Q: Which surface of the target, a DUF306 domain-containing protein from Sphingomonadaceae, does this minibinder cover?

Target: MGSQWHFAAIDGRAPEDASAQVTFEGEHLLVQVGCNQLKGPWRMEAERLIAGPFDQTEAVCPSASWEQGNAVSALLAATPRVTVEGKRMILQSSGHTAELTRAVD

Starting binder: GLAKVFIHVLELESGEVIFNVLIEGYGTMMLKEADFVYDEKKKSYVFKPKKKYPLLNKVDKEELEKVLVDAYEEFLKTGEELEVEVEIEKKN

The predicted pose of the binder on its target:
């Protein structure tokens, strides 16, 4: 039913926060990257991920880079193409890309 | 200060047109074609939301509405998926 994925790359660079992740839990998506925590509905239309609307909480973020969190937010808002091969997922829009690996349960 | 706003307009395979709008730092809202109404007196579309979108209160309303209408009219003109990025003044 659910799946958890850790970011391996965001726009070609490793995540600055090793805990960066996406969880697909039923009809909801939870995203954590740096200071950005997003939760909202998701669905697939063909190979496109339609995610949102998202609620985002502003939090104190003393050391984590906000740039990668903002990049992931923009990626998800751009209805990215999803490619899944085994434990690897690629999310790709015209402006951003991310590579994720499925967490081991 | 300014907030980055990303607007993505596309037609789904069902024929539905959606507007995915990110206001960076605040979240996203998903607008629909029905939120835009053609105004015969102005000879242009106007943004008349059919439900509450709390994010509309995060930035300057007039600037956001203009960008939204411009994006819809560009989509109608080209028929192609459209991405817009702008900066809009935050609301105090």
């Amino acid at each position: 039913m659910g799946s958890q994925w850790h970011f391996a790359a965001i726009d070609g660079r490793a995540p600055e926060d090793a805990s960066a992740q996406v969880t697909f839990e039923g009809e909801h998506l939870l995203v954590q990257v740096g200071c950005n925590q997003l939760k909202g509905p998701w669905r697939m239309e063909a190979e496109r991920l339609i995610a949102g609307p998202f609620d985002q909480t502003e939090a104190v973020c003393p050391s984590a880079s906000w740039e990668q969190g903002n990049a992931v937010s923009a990626l998800l808002a751009a209805t990215p193409r999803v490619t899944v091969e085994g434990k690897r997922m690629i999310l790709q829009s015209s402006g951003h890309t991310a590579e994720l690996t499925r967490a081991v349960d | 200060g300014l907030a980055k706003v990303f607007i993505h307009v596309l037609e789904l395979e069902s024929g539905e047109v959606i507007f995915n709008v990110l206001i960076e730092g605040y979240g996203t809202m998903m607008l629909k074609e029905a939120d835009f109404v053609y105004d015969e007196k102005k000879k242009s579309y106007v943004f008349k939301p059919k439900k509450k979108y709390p994010l509309l209160n995060k930035v300057d309303k007039e600037e956001l509405e203009k960008v939204l209408v411009d994006a819809y009219e560009e989509f109608l003109k080209t028929g192609e998926e459209l991405e817009v990025e702008v900066e809009i003044e935050k609301k105090n």

A: The binder lays its strands across an alanine-rich target helix running from N70 to A78, and reaches the loop residues T79 and S94. It also covers target strand residues E45, R48, I50 and F54. All structures and outcomes here are computed predictions, not laboratory measurements.

Q: What does Y26K do in the binder?

A: It scores about level with the starting design and is not kept. The tyrosine, on the binder's third strand, only grazes target F54 and Q56, and lysine still grazes Q56. The ring probably contributes little.

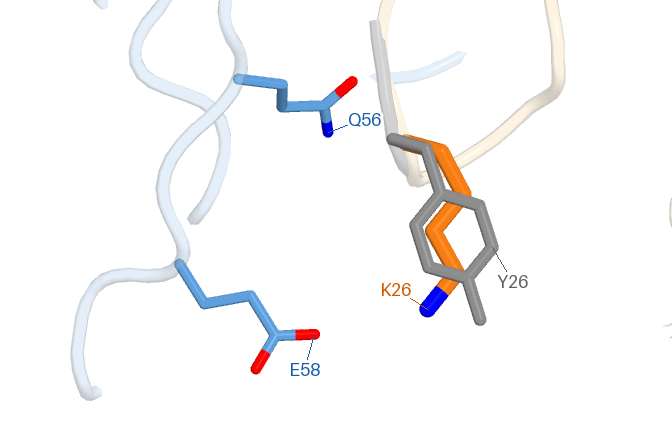
Y26K near target Q56 and E58, with the old side chain gray, the new one orange and target residues blue. Throughout, dashed lines are the polar contacts of just the one model drawn; the text follows the consensus of the predictions, so the two can differ.

Q: And A34E+E83Y?

A: This variant scores above the start and becomes the best design so far. Binder position 34 sits in a loop, with no lasting target contact before or after. On the sixth strand, E83 hydrogen-bonds to target S94, whereas tyrosine rests against both A78 and S94. Binder T28 also gains packing against target F54. The added packing may help, but neither mutation is tested alone.

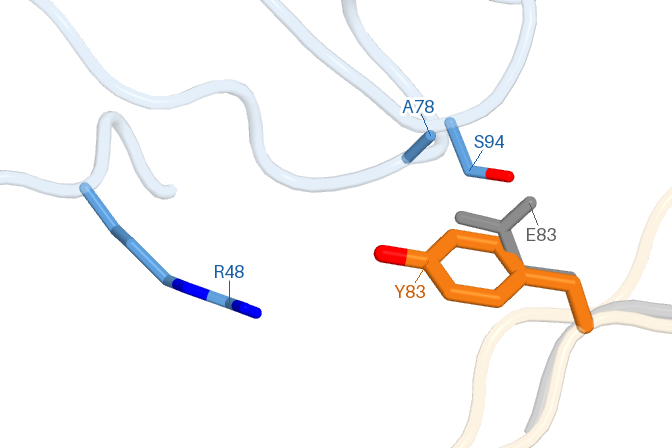
E83Y with target R48, A78 and S94.

Q: How does E13Q+M30Q fare on top of that?

A: It scores below the best design so far. Binder loop residue 13 gains packing and a backbone hydrogen bond with target E45. On the third strand, however, M30 lies against target I50, while glutamine only skims I50, G52 and P53. Binder N20 also loses its hydrogen bond to target A77. A polar amide may suit this nonpolar patch poorly, though either mutation could be responsible.

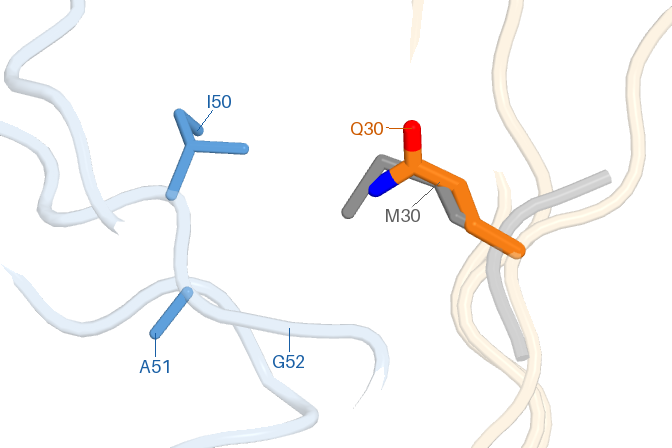
M30Q beside target I50, A51 and G52.

Q: What about E13D+E24D?

A: The pair scores below the best design so far. Both binder loop residues keep their charge but shorten. Residue 13 loses its faint contact with target E45 and A46, residue 24 still meets target N70, and binder T28 stops packing against target F54. These small shifts do not clearly explain the drop.

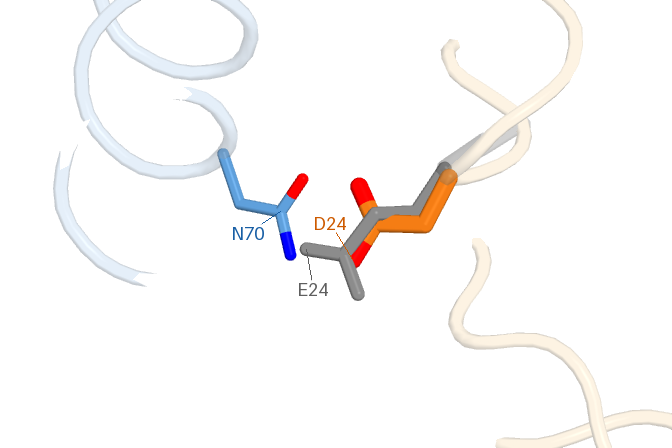
E24D next to target N70.

Q: What happens with G27H?

A: Histidine scores below the glycine of the best design so far. G27, on the binder's third strand, brushes target F54 and Q56; histidine brushes only Q56. Binder Y26 gains packing on Q56, but T28 loses its backbone-to-backbone hydrogen bond with F54, and packing against target N70 and A78 is lost at binder E24 and Y83. A bulky side chain here probably disturbs the pairing of binder and target strands.

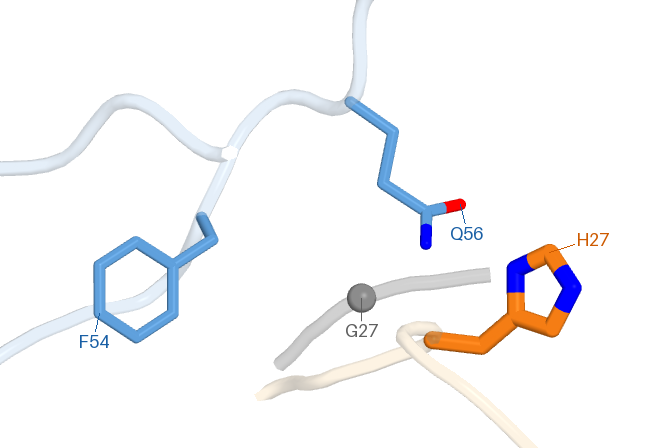
G27H with target F54 and Q56.

Q: And N20S?

A: The score hardly moves, so asparagine stays. From the binder's second strand, serine still hydrogen-bonds to the backbone of target A77, although it no longer packs there. Binder S14 gains a backbone hydrogen bond to target E45. Either small polar side chain seems able to serve at position 20.

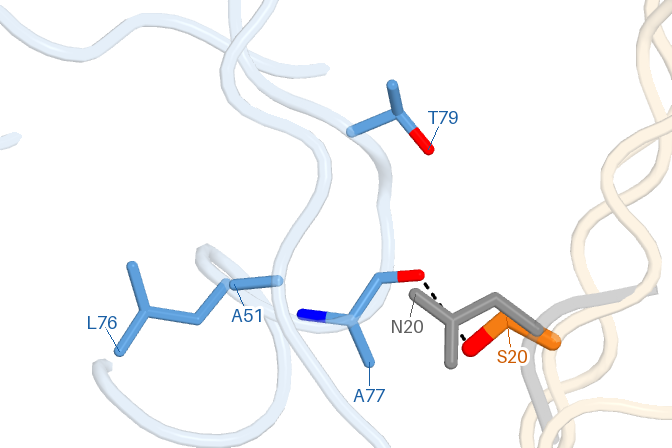
N20S among target A51, L76, A77 and T79.

Q: Where does E13M+L22I land?

A: It scores far below the best design so far. Binder L22, on the second strand, normally lies across target S73, A74 and A77, while E13 is peripheral. The variant has no reliably predicted placement, so its contacts are unknown. Isoleucine branches closer to the backbone and might fit the helix badly, but E13M cannot be excluded.

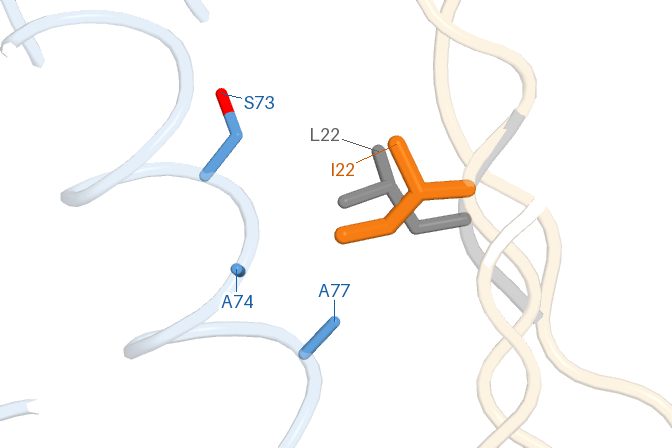
L22I with target S73, A74 and A77.

Q: What comes of E13D+E81L?

A: It roughly ties with the best design so far and is not carried forward. Neither new residue holds a target contact, and the salt bridge from binder loop residue E81 to target R48 disappears. Binder H8 lets go of target T79, while binder I18 gains packing on target I50. The salt bridge appears dispensable. Since E13D is tolerated here, E24D becomes the likelier cause of the drop with E13D+E24D.

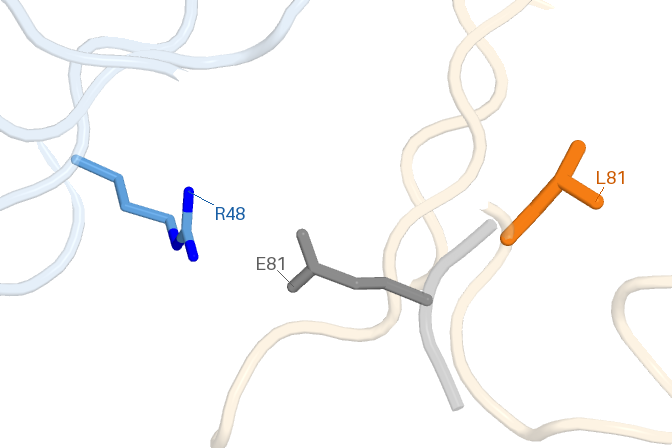
E81L near target R48.

Q: How about T28S+Y83F?

A: There is no appreciable change in score, and neither mutation is kept. Serine preserves threonine's hydrogen bonds and packing with target F54, and phenylalanine covers target A78 and S94 as tyrosine does. Threonine's methyl and tyrosine's hydroxyl both look unnecessary.

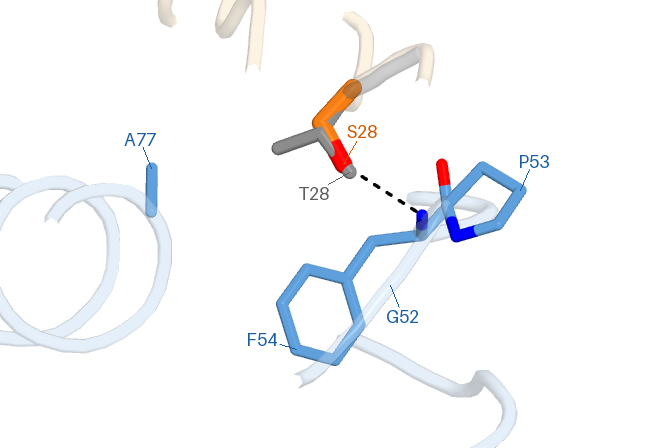
T28S with target G52, P53, F54 and A77.

Q: And L12W+E24H?

A: This variant scores far below the best design so far. On the binder's first strand, L12 rests against target E45; tryptophan meets I50 instead. Binder L10 loses target R48, binder F6 gains target A77 and A78, and residue 24 stays against target N70. The large ring may shift how the sheet sits, though losing glutamate at 24 could also matter.

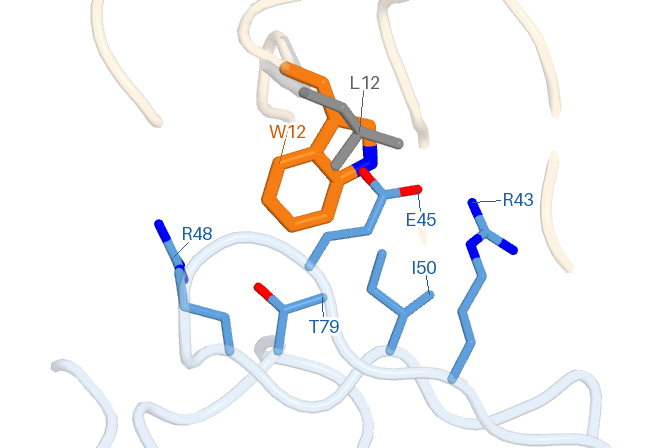
L12W among target R43, E45, R48, I50 and T79.

Q: What does L12K+G27K give?

A: A score far below the best design so far. The complex is too uncertain to show what replaces leucine's contact with target E45 or glycine's light touch on F54 and Q56. Lysine might be expected to attract E45, but target R43 and R48 are nearby too. At binder position 27, it may obstruct strand pairing, as histidine seems to.

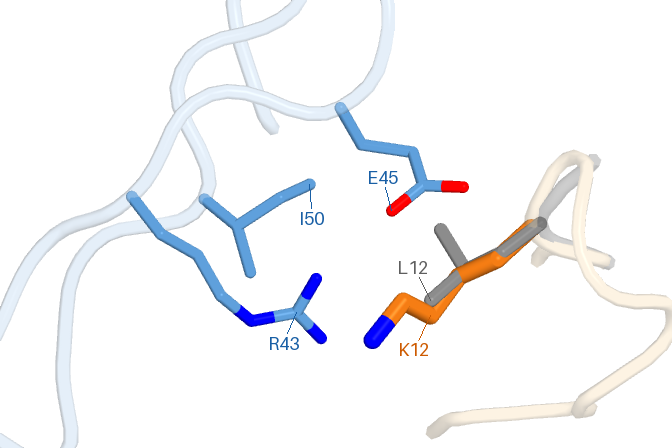
L12K, with the variant laid onto the earlier design's pose, near target R43, E45 and I50.

Q: What about E81K?

A: It scores above the best design so far and takes its place, carrying A34E+E83Y along. The local contact does not explain this, since a salt bridge with target R48 gives way to neighboring positive charges. Elsewhere, binder Y26 pairs its backbone with target Q56, and binder S14 gains a backbone hydrogen bond to target E45. Binder H8 trades target T79 for A77. The gain may come from this wider resettling.

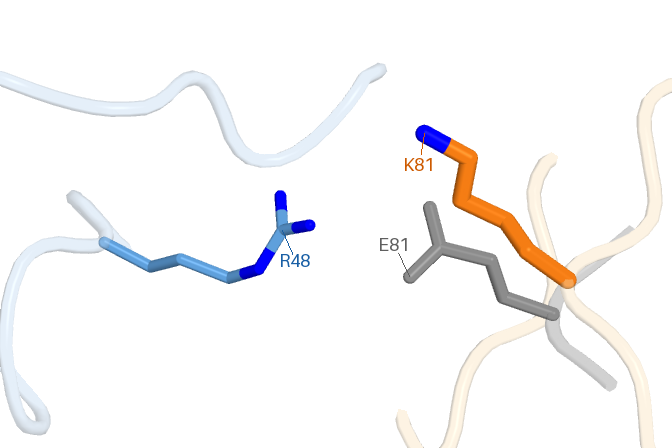
E81K beside target R48.

Q: How does L12H do in that design?

A: Histidine scores far below leucine. In the best design so far, binder L12 nestles against target E45 and I50, whereas the variant cannot be placed with confidence. This lone mutation shows that the position is sensitive, perhaps because a rigid, polar ring cannot replace leucine's nonpolar fit.

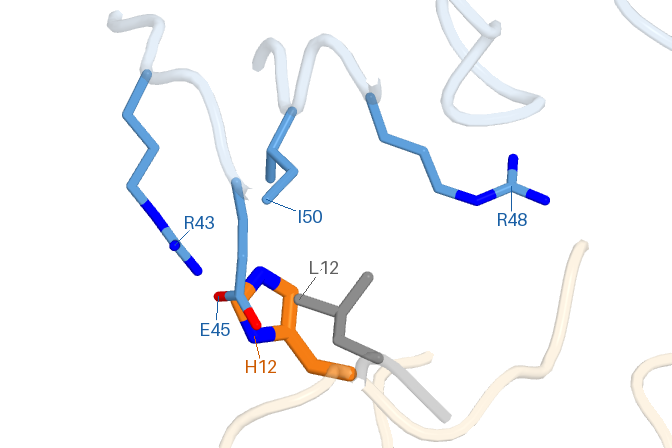
L12H, with the variant overlaid on the earlier design's pose, near target R43, E45, R48 and I50.

Q: And L12F+T28N?

A: The pair scores far below the best design so far. No dependable arrangement emerges to compare with L12's packing or T28's hydrogen bonds to target F54. Phenylalanine is nonpolar, hinting that shape also matters at binder position 12, but asparagine could equally upset the strand pairing.

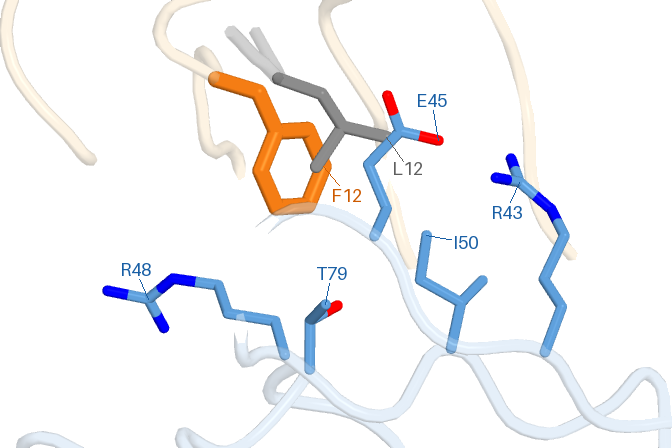
L12F with target R43, E45, R48, I50 and T79.

Q: What is the result for N20W+M30Y?

A: It scores far below the best design so far. Beforehand, binder N20 hydrogen-bonds to the backbone of target A77, and M30 lies on target G52 and P53. Afterward, the binder's placement is unresolved. The aromatic rings may simply be too large for this close approach.

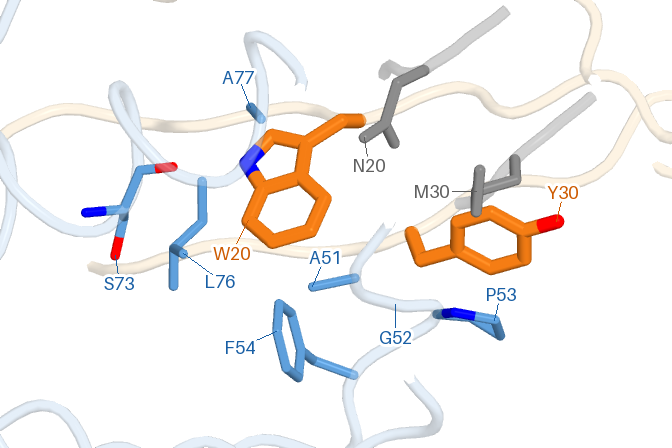
N20W+M30Y among target A51, G52, P53, F54, S73, L76 and A77.

Q: And K81E+Y83N?

A: This variant scores above the best design so far and replaces it. Binder Y83 has no steady target contact in the K81 design, whereas asparagine hydrogen-bonds to target S94. Restoring E81 removes the like charge beside target R48, though glutamate only grazes it. Binder H8 regains its hydrogen bond and packing with target T79, and L10 packs there too. The variant differs from the earlier A34E+E83Y design only at position 83, suggesting that asparagine suits that spot better than tyrosine.

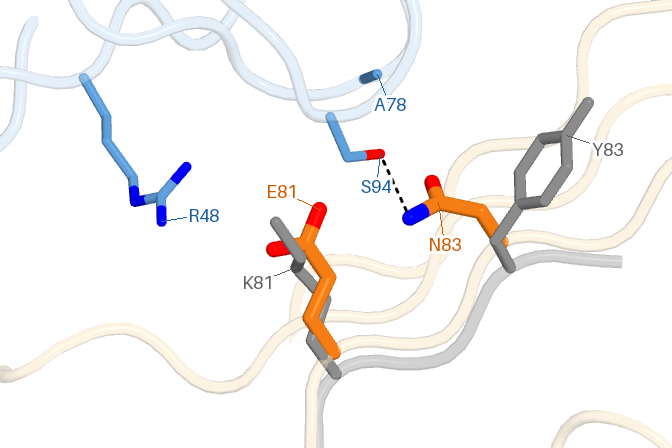
K81E+Y83N with target R48, A78 and S94.

Q: Which design is best overall?

A: That last one, which amounts to A34E+E83N. It scores far above the start, and its interface is confidently predicted.

Final binder: GLAKVFIHVLELESGEVIFNVLIEGYGTMMLKEEDFVYDEKKKSYVFKPKKKYPLLNKVDKEELEKVLVDAYEEFLKTGEELNVEVEIEKKN

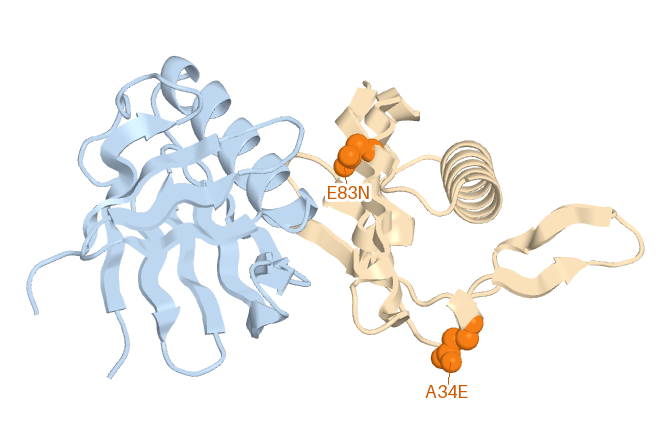
The final complex, with the target pale blue, the binder pale orange and the side chains of A34E+E83N as orange spheres.

Q: So what does this target want from a binder?

A: The predictions favor nonpolar, nonaromatic side chains at binder L10 and L12, against target R48, T79 and E45, at L22 on the helix, and at M30 over target G52 and P53. They favor hydrogen bonds around that packing: binder H8 to target T79, a small polar residue at 20 to A77, glutamate at 24 to N70, threonine or serine at 28 to F54, and asparagine at 83 to S94. Binder positions 26 and 81 look more forgiving, and a salt bridge to target R48 seems optional.

The clearest things to avoid are histidine in place of binder L12 or G27. With less certainty, because the mutations come in pairs, the predictions also disfavor other rings at 12, lysine at 12 or 27, isoleucine at 22, replacing E24, glutamine at 30, and bulky aromatics at 20 and 30.